# Fitting a nanobody to an acidic, partly oily surface on a MarR family regulator

How can one binder cover exposed hydrocarbon while satisfying the negative charges beside it? This site on a MarR family transcriptional regulator mixes aromatic and aliphatic side chains, which favor burial, with aspartates and glutamates, which are costly to bury without polar partners. The binder is a nanobody (VHH) with three binding loops, CDR1 to CDR3. All structures and outcomes here are computed predictions, not laboratory measurements.

Target sequence: MSENKKYKRVSFEDQISLLLFACYATDPFSIADVREAVFDYHRSTVYSLLNEHVKSGFLERVEGTRYKATQYAKDIMNVKGELVA

Starting nanobody: QVQLVETGGGLVQPGGSLRLSCAASGFFFAFFVMGWARQVPGKGLEWVSYISLNGRARYQSSVKGRFTISRDNAKSTVYLQMNSLKPEDTAVYYCARIKAGLGFGRGDINADYWGQGTQVTVSS

Predicted starting complex, target first:
């Protein structure tokens, strides 16, 4: 199903879902992986979101086109469930 | 300990319906892609369906239109509604937790935990 040309803001819930997906990922992931697994925002929206998280220190790039969660992100999200519970 | 437990299999006549359930525990279910695979007698393991975090579903062509995958994150449960069943759907059906990353959505399947399976038999 193709994306709608009208862009919508990435909801807070979707941003949290992305970060938790990333923190639990066992392997580096791509934009395509996010679009398949988490939400179906347009590729450009996903690209921008992932790079904002790289800039903020939550994600890092791996092999140029893939991403993984940093230890900082895992510590915050996995502070033994405190932030997500 | 990650656990996946399938229920709902059984014997059904062609054209009938069954609903499989997979109860998950030991992990944050809402943040994993979940899926179903089946072991057809005399053949290898094949994908049936998977469902993303936000409920977007994908299906093998042979079951599309007849099977519906769904999830209930509050119950940590994934379902497979199987309608218009055919003898060729006879198989052991396995629930799977799918690893993020590699090959996802390109026909490759990368699951790290499987249930023990539930038998579905479609026969007159």

Numbering runs sequentially along each chain, not by an antibody scheme. Every change is made to the binder, and each trial is built on and compared with the parent, the best design so far.

## R to H at position 58

Is this change a predicted gain, loss or neutral for binding? A loss. In CDR2, R58 forms a salt bridge with target E36, whereas the variant cannot be placed reliably on the target. Histidine is shorter and mostly uncharged, so it probably cannot replace that pairing. The parent stays.

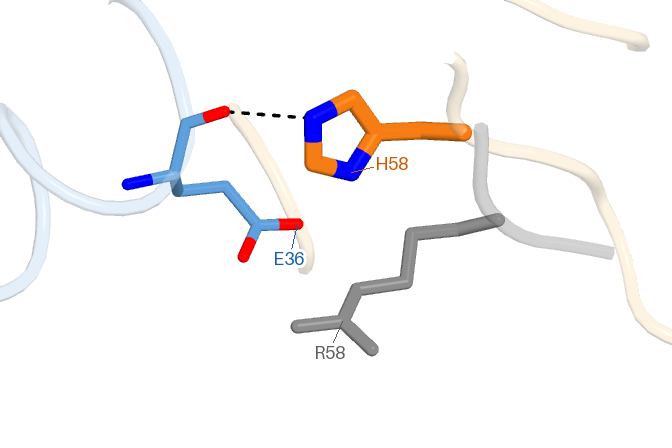
R to H at position 58 beside target E36, with the old side chain gray, the new one orange and target residues blue. Only one of the repeated predictions is pictured each time, with dashes for its possible hydrogen bonds; the discussion ignores those that don't recur across predictions.

## F to S at position 32 and R to H at position 56

Is this variant predicted to bind more tightly or more loosely than the parent? More loosely. F32 rests against target Y24, while R56 pairs with target E36, touches D40 and hydrogen-bonds to the backbone of R35. The variant has no dependable modelled position. Losing either the ring or the charge could be responsible, and neither change is kept.

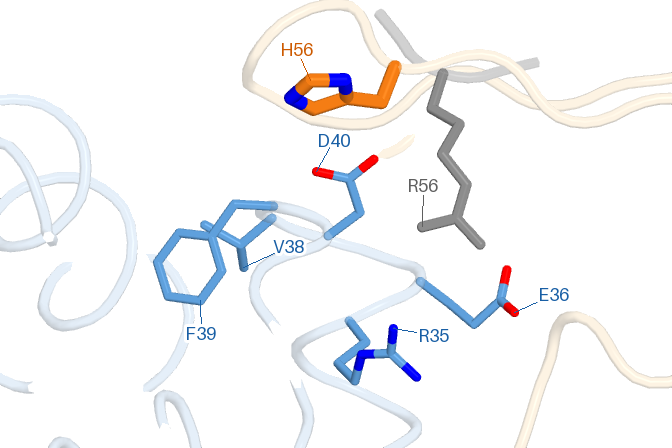
R to H at position 56, with target R35, E36 and D40.

## F to W at position 31 and L to W at position 53

If we introduce both tryptophans, do we lose predicted affinity? Yes, it falls. F31 lies against target L20 and Y24. L53 nestles against target F21 and V38, and its backbone hydrogen-bonds to that of A37. The larger rings may not fit, but the variant's placement is uncertain and their effects cannot be separated. Both are dropped.

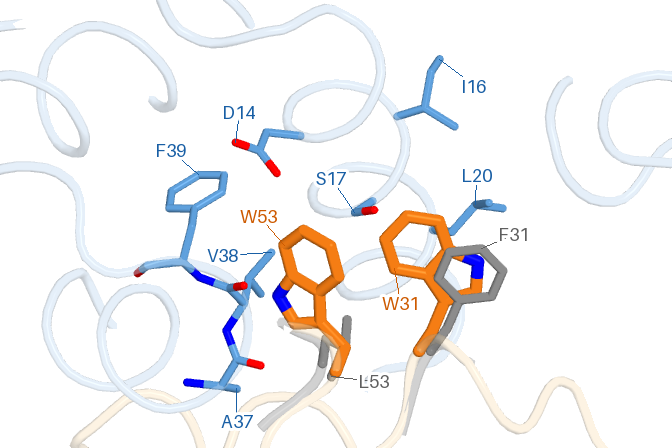
F to W at position 31 and L to W at position 53, overlaid on the parent's pose near target L20, A37 and V38.

## S to K at position 52

Does lysine here count as a gain, a loss or neutral for modelled binding? A loss. Binder S52 sits against the small target residue A37, and no clear arrangement emerges with lysine. Even on an acidic target, a long cationic chain may be unwelcome at a close nonpolar contact. Serine stays.

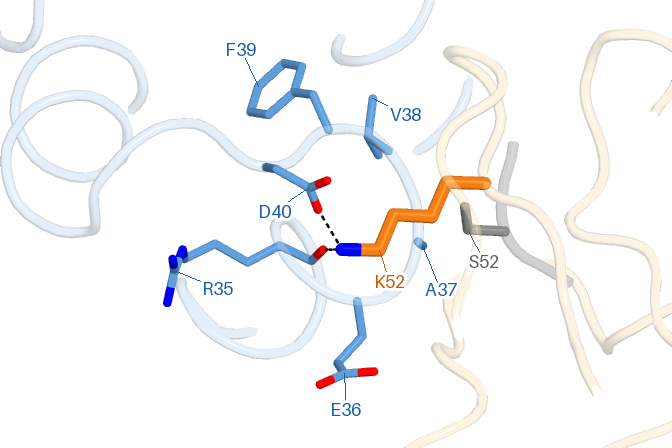
S to K at position 52, with target E36, A37 and V38.

## A to S at position 30 and R to Y at position 58

Should we expect a tighter or a looser binder from this pair? Looser. A30 has no persistent target contact, while tyrosine removes the charge that R58 offers target E36. The variant's own contacts are uncertain. A missing salt bridge would agree with the histidine result, although serine may contribute too. The parent is retained.

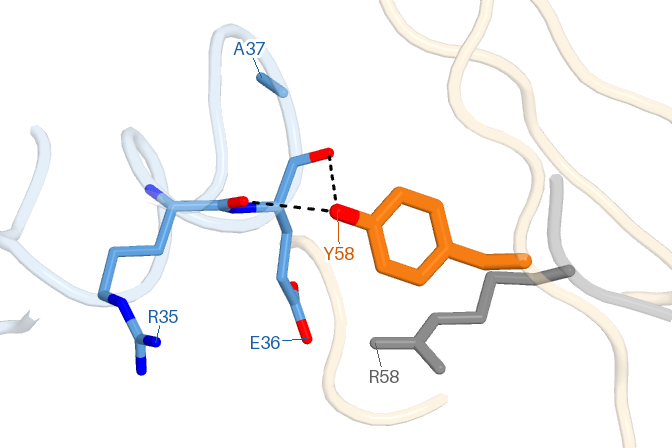
R to Y at position 58, with target R35, E36 and A37.

## A to Y at position 100

Does this change cost predicted affinity? Yes, it does. In CDR3, the methyl group of A100 meets target F21 and A25. The tyrosine variant finds no trustworthy fit, plausibly because a space suited to a methyl cannot take a phenol ring. Alanine remains.

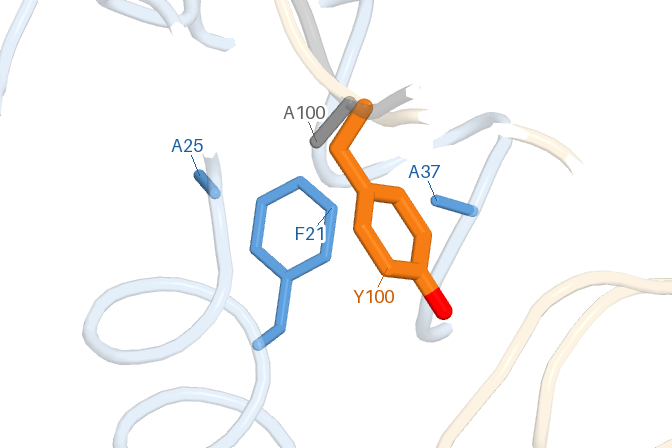
A to Y at position 100, with target F21, A25 and A37.

## G to N at position 101

Is asparagine here a computed gain, loss or neutral for binding? A large gain, and this variant becomes the parent. G101 only grazes target P28, F29 and D33, whereas N101 makes a backbone hydrogen bond to target D27.

The neighboring contacts shift as well. Binder A100 gains its own backbone hydrogen bond to target D27 and a contact with F29. Binder K99 now lies against target D27, while binder F104 loses contact with target A37. Since the new bonds use the backbone, asparagine may act by favoring a CDR3 shape that flexible glycine holds less well.

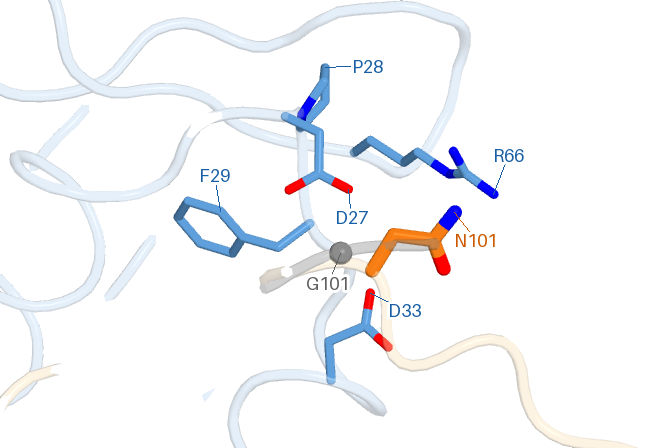
G to N at position 101, with target D27, P28, F29 and D33.

## L to Y at position 53

Relative to the new parent, is this variant modelled as tighter or looser? Much looser. Leucine fits against target F21 and V38, but the tyrosine variant cannot be positioned with confidence. A rigid ring with a polar tip may suit this hydrophobic spot poorly. Leucine stays.

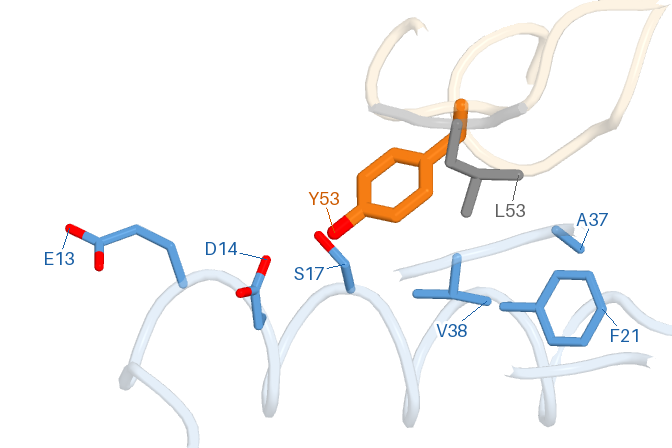
L to Y at position 53, overlaid on the parent's pose near target F21, A37 and V38.

## L to E at position 53

If we put glutamate here, do we lose predicted affinity? Yes, it falls sharply, and the change is discarded. No reliable complex is obtained. Glutamate would replace the hydrocarbon against target F21 and V38 with a carboxylate, which is probably expensive to strip of water.

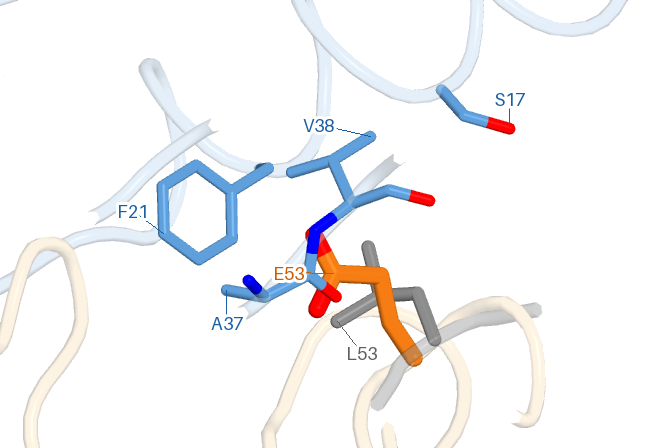
L to E at position 53, overlaid on the parent's pose near target S17, F21 and V38.

## N to K at position 54 and G to E at position 105

Do these changes amount to a gain, a loss or no difference in predicted binding? A gain, and both pass into the parent. N54 hydrogen-bonds to the backbone of target V38. K54 instead lies along target V38 and F39 and forms a salt bridge with D14, using both its hydrocarbon stem and its charged tip. Binder position 105 has no lasting target contact before or after. The contacts make lysine a plausible contributor, but this trial does not isolate it.

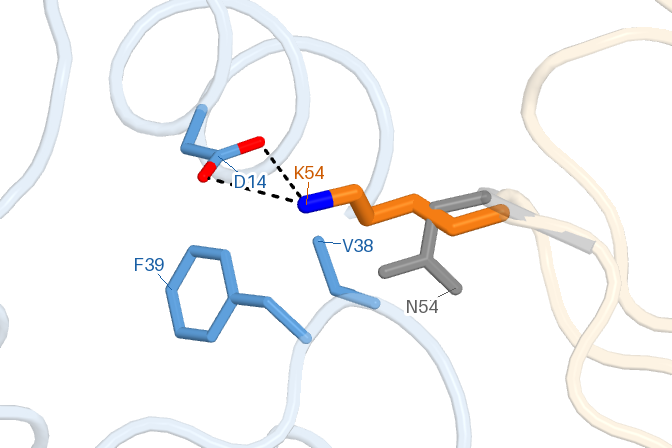
N to K at position 54, with target D14, V38 and F39.

## R to W at position 97

Is the tryptophan variant expected to hold the target more tightly or more loosely? Far more loosely. R97 only brushes target T26, and the variant's placement is unresolved, so the contacts do not explain a loss this large. Arginine may help support CDR3 from its base, and it is retained.

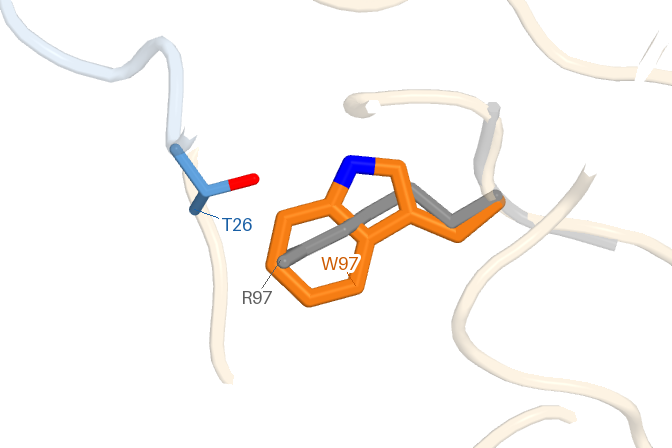
R to W at position 97, overlaid on the parent's pose beside target T26.

## F to R at position 32 and K to V at position 99

Do we give up computed affinity with this pair? Yes, a great deal. In the parent, F32 contacts target Y24 and K99 contacts target D27. The variant has no convincing bound arrangement. It loses both an aromatic partner for tyrosine and a positive charge near aspartate, and either could matter. Neither change is kept.

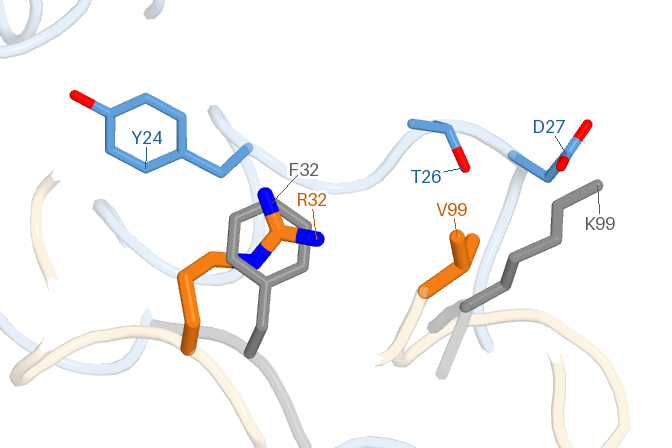
F to R at position 32 and K to V at position 99, with target Y24, T26 and D27.

## F to I at position 28 and K to W at position 54

Is this combination a predicted gain, loss or neutral for binding? A large loss, so the parent stands. I28 touches target Y24 as F28 does. W54 lies against target V38 and hydrogen-bonds to its backbone, but lacks lysine's salt bridge to D14 and contact with F39. Those missing interactions are a possible cause, though isoleucine is not tested alone.

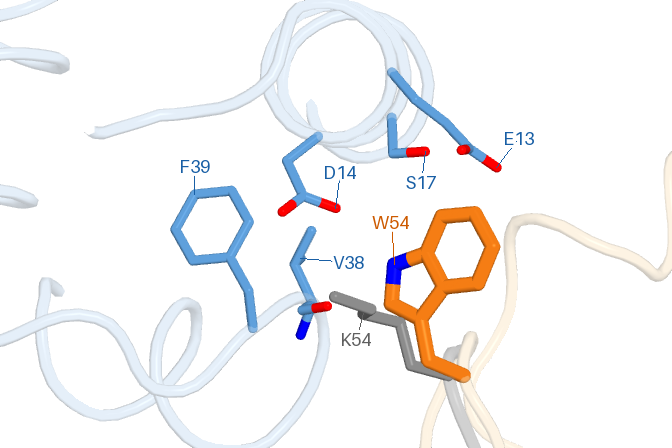
K to W at position 54, with target D14, V38 and F39.

## L to D at position 53

Does aspartate make the modelled binding tighter or looser? Much looser. The variant has no well-defined position on the target. Aspartate is close to leucine in size, which suggests that the surface at target F21 and V38 needs nonpolar character as well as a suitable volume. Leucine remains.

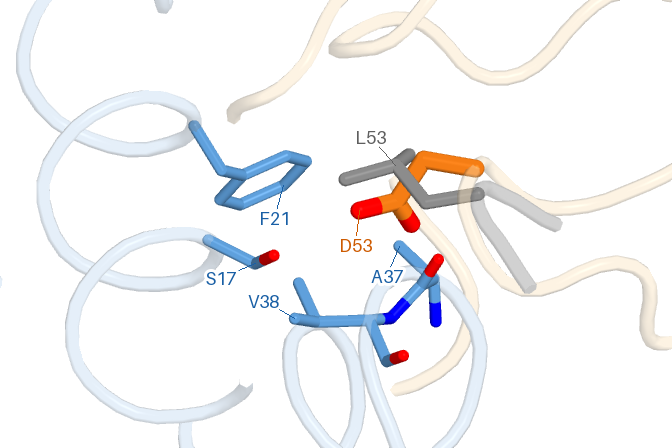
L to D at position 53, overlaid on the parent's pose near target F21, A37 and V38.

## R to H at position 58 and L to K at position 102

If we make both changes, does predicted affinity drop? Yes, steeply, and both are discarded. R58 pairs with target E36, while L102 leans on that same glutamate and makes a backbone hydrogen bond to target D33. The variant's contacts cannot be assigned reliably. H58 alone is unfavorable in an earlier parent, so this result cannot be pinned on lysine.

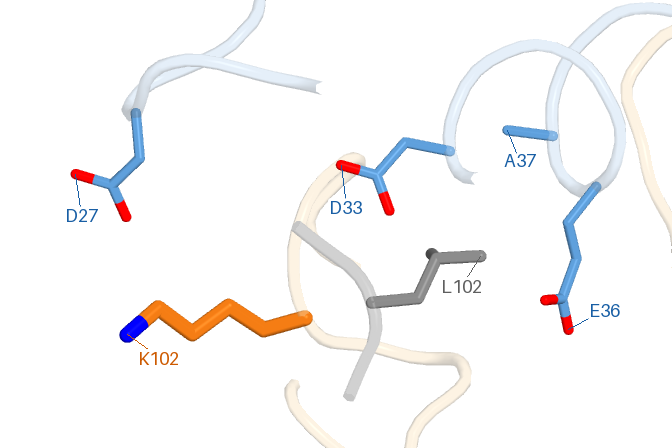
L to K at position 102, with target D27, D33 and E36.

## K to Q at position 99

Does glutamine bring a gain, a loss or no difference in computed binding? A large loss. K99 lies against target D27, whereas Q99 hydrogen-bonds to target T26. Binder L102 also loses its backbone hydrogen bond to target D33. The new bond apparently cannot make up for removing a positive charge near these aspartates and disturbing the loop. Lysine stays.

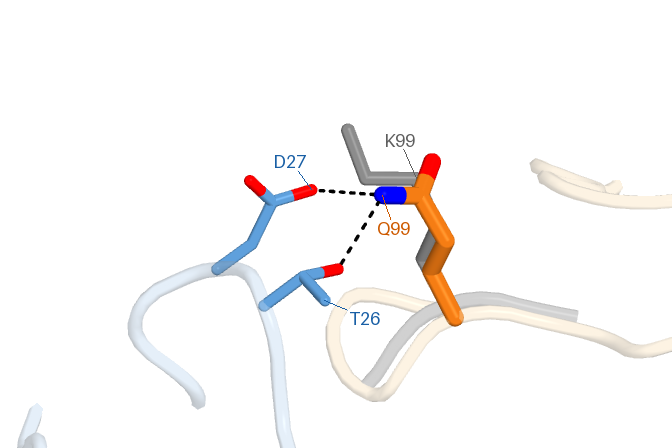
K to Q at position 99, with target T26 and D27.

## L to F at position 53

Is the phenylalanine variant predicted to be tighter or looser than the parent? Far looser, so it is set aside. F53 keeps leucine's contacts with target F21 and V38 and the backbone bond to A37, and also presses against A37. Elsewhere, however, binder F31 loses target Y24, and binder K99 and A100 lose their respective packing and hydrogen bond with target D27. The ring seems to fit locally at the expense of the other loops, suggesting that hydrophobicity alone is not enough here.

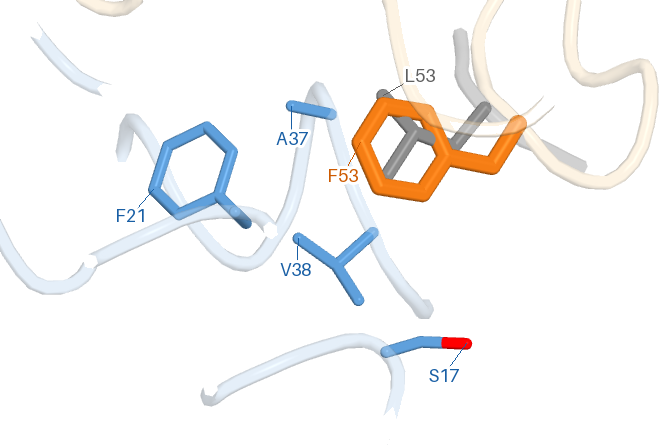
L to F at position 53, with target F21, A37 and V38.

## F to A at position 28

If we put alanine here, do we lose predicted affinity? No, we gain it, and the variant becomes the parent. Both F28 and A28 touch target Y24, so the contacts do not explain the improvement. With binder F31 and F32 also against that tyrosine, another bulky side chain may be unnecessary.

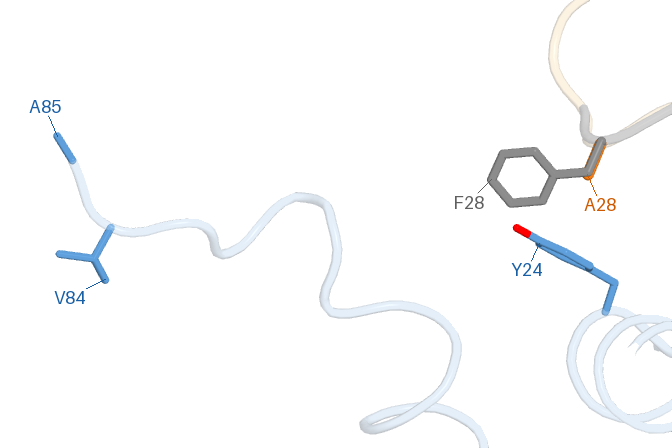
F to A at position 28, with target Y24, V84 and A85.

## The resulting design

The best design overall carries F to A at position 28, N to K at position 54, G to N at position 101 and G to E at position 105. It is predicted to bind far better than the start, and its interface is modelled with confidence.

Final nanobody: QVQLVETGGGLVQPGGSLRLSCAASGFAFAFFVMGWARQVPGKGLEWVSYISLKGRARYQSSVKGRFTISRDNAKSTVYLQMNSLKPEDTAVYYCARIKANLGFERGDINADYWGQGTQVTVSS

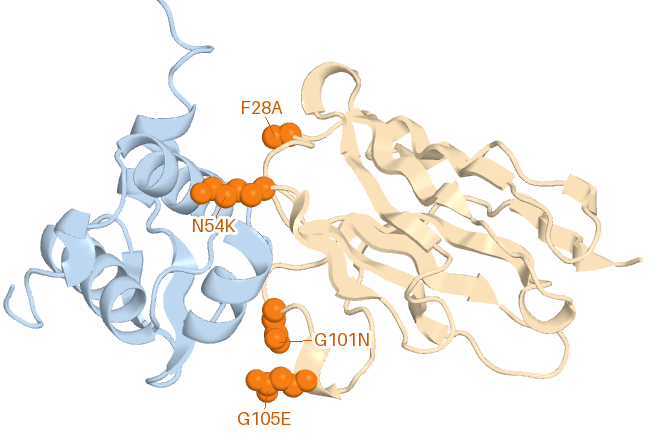
The whole final complex, with the target pale blue, the binder pale orange and side chains that differ from the start as orange spheres.

## What this target wants from a binder

The predictions favor closely fitted nonpolar side chains over the target's hydrophobic patch. Binder F31 and F32 cover target Y24, with F31 also reaching L20, while alanine does better than phenylalanine at position 28. Against target F21 and V38, leucine at position 53 outperforms every aromatic or acidic replacement tried. Small residues suit binder positions 52 and 100.

Around that patch, they favor long cationic side chains placed by particular acids: binder K54 at target D14, R56 and R58 at target E36, and K99 at target D27. Single changes support R58 and K99, whereas the evidence for K54 and R56 comes from paired changes. In CDR3 they favor N101, in a loop whose backbone hydrogen-bonds to target D27 and D33.

The changes to avoid, by these predictions, are added bulk at binder positions 52, 53 and 100, an acid at 53, tryptophan at 97, and loss of the positive charges facing the target's carboxylates.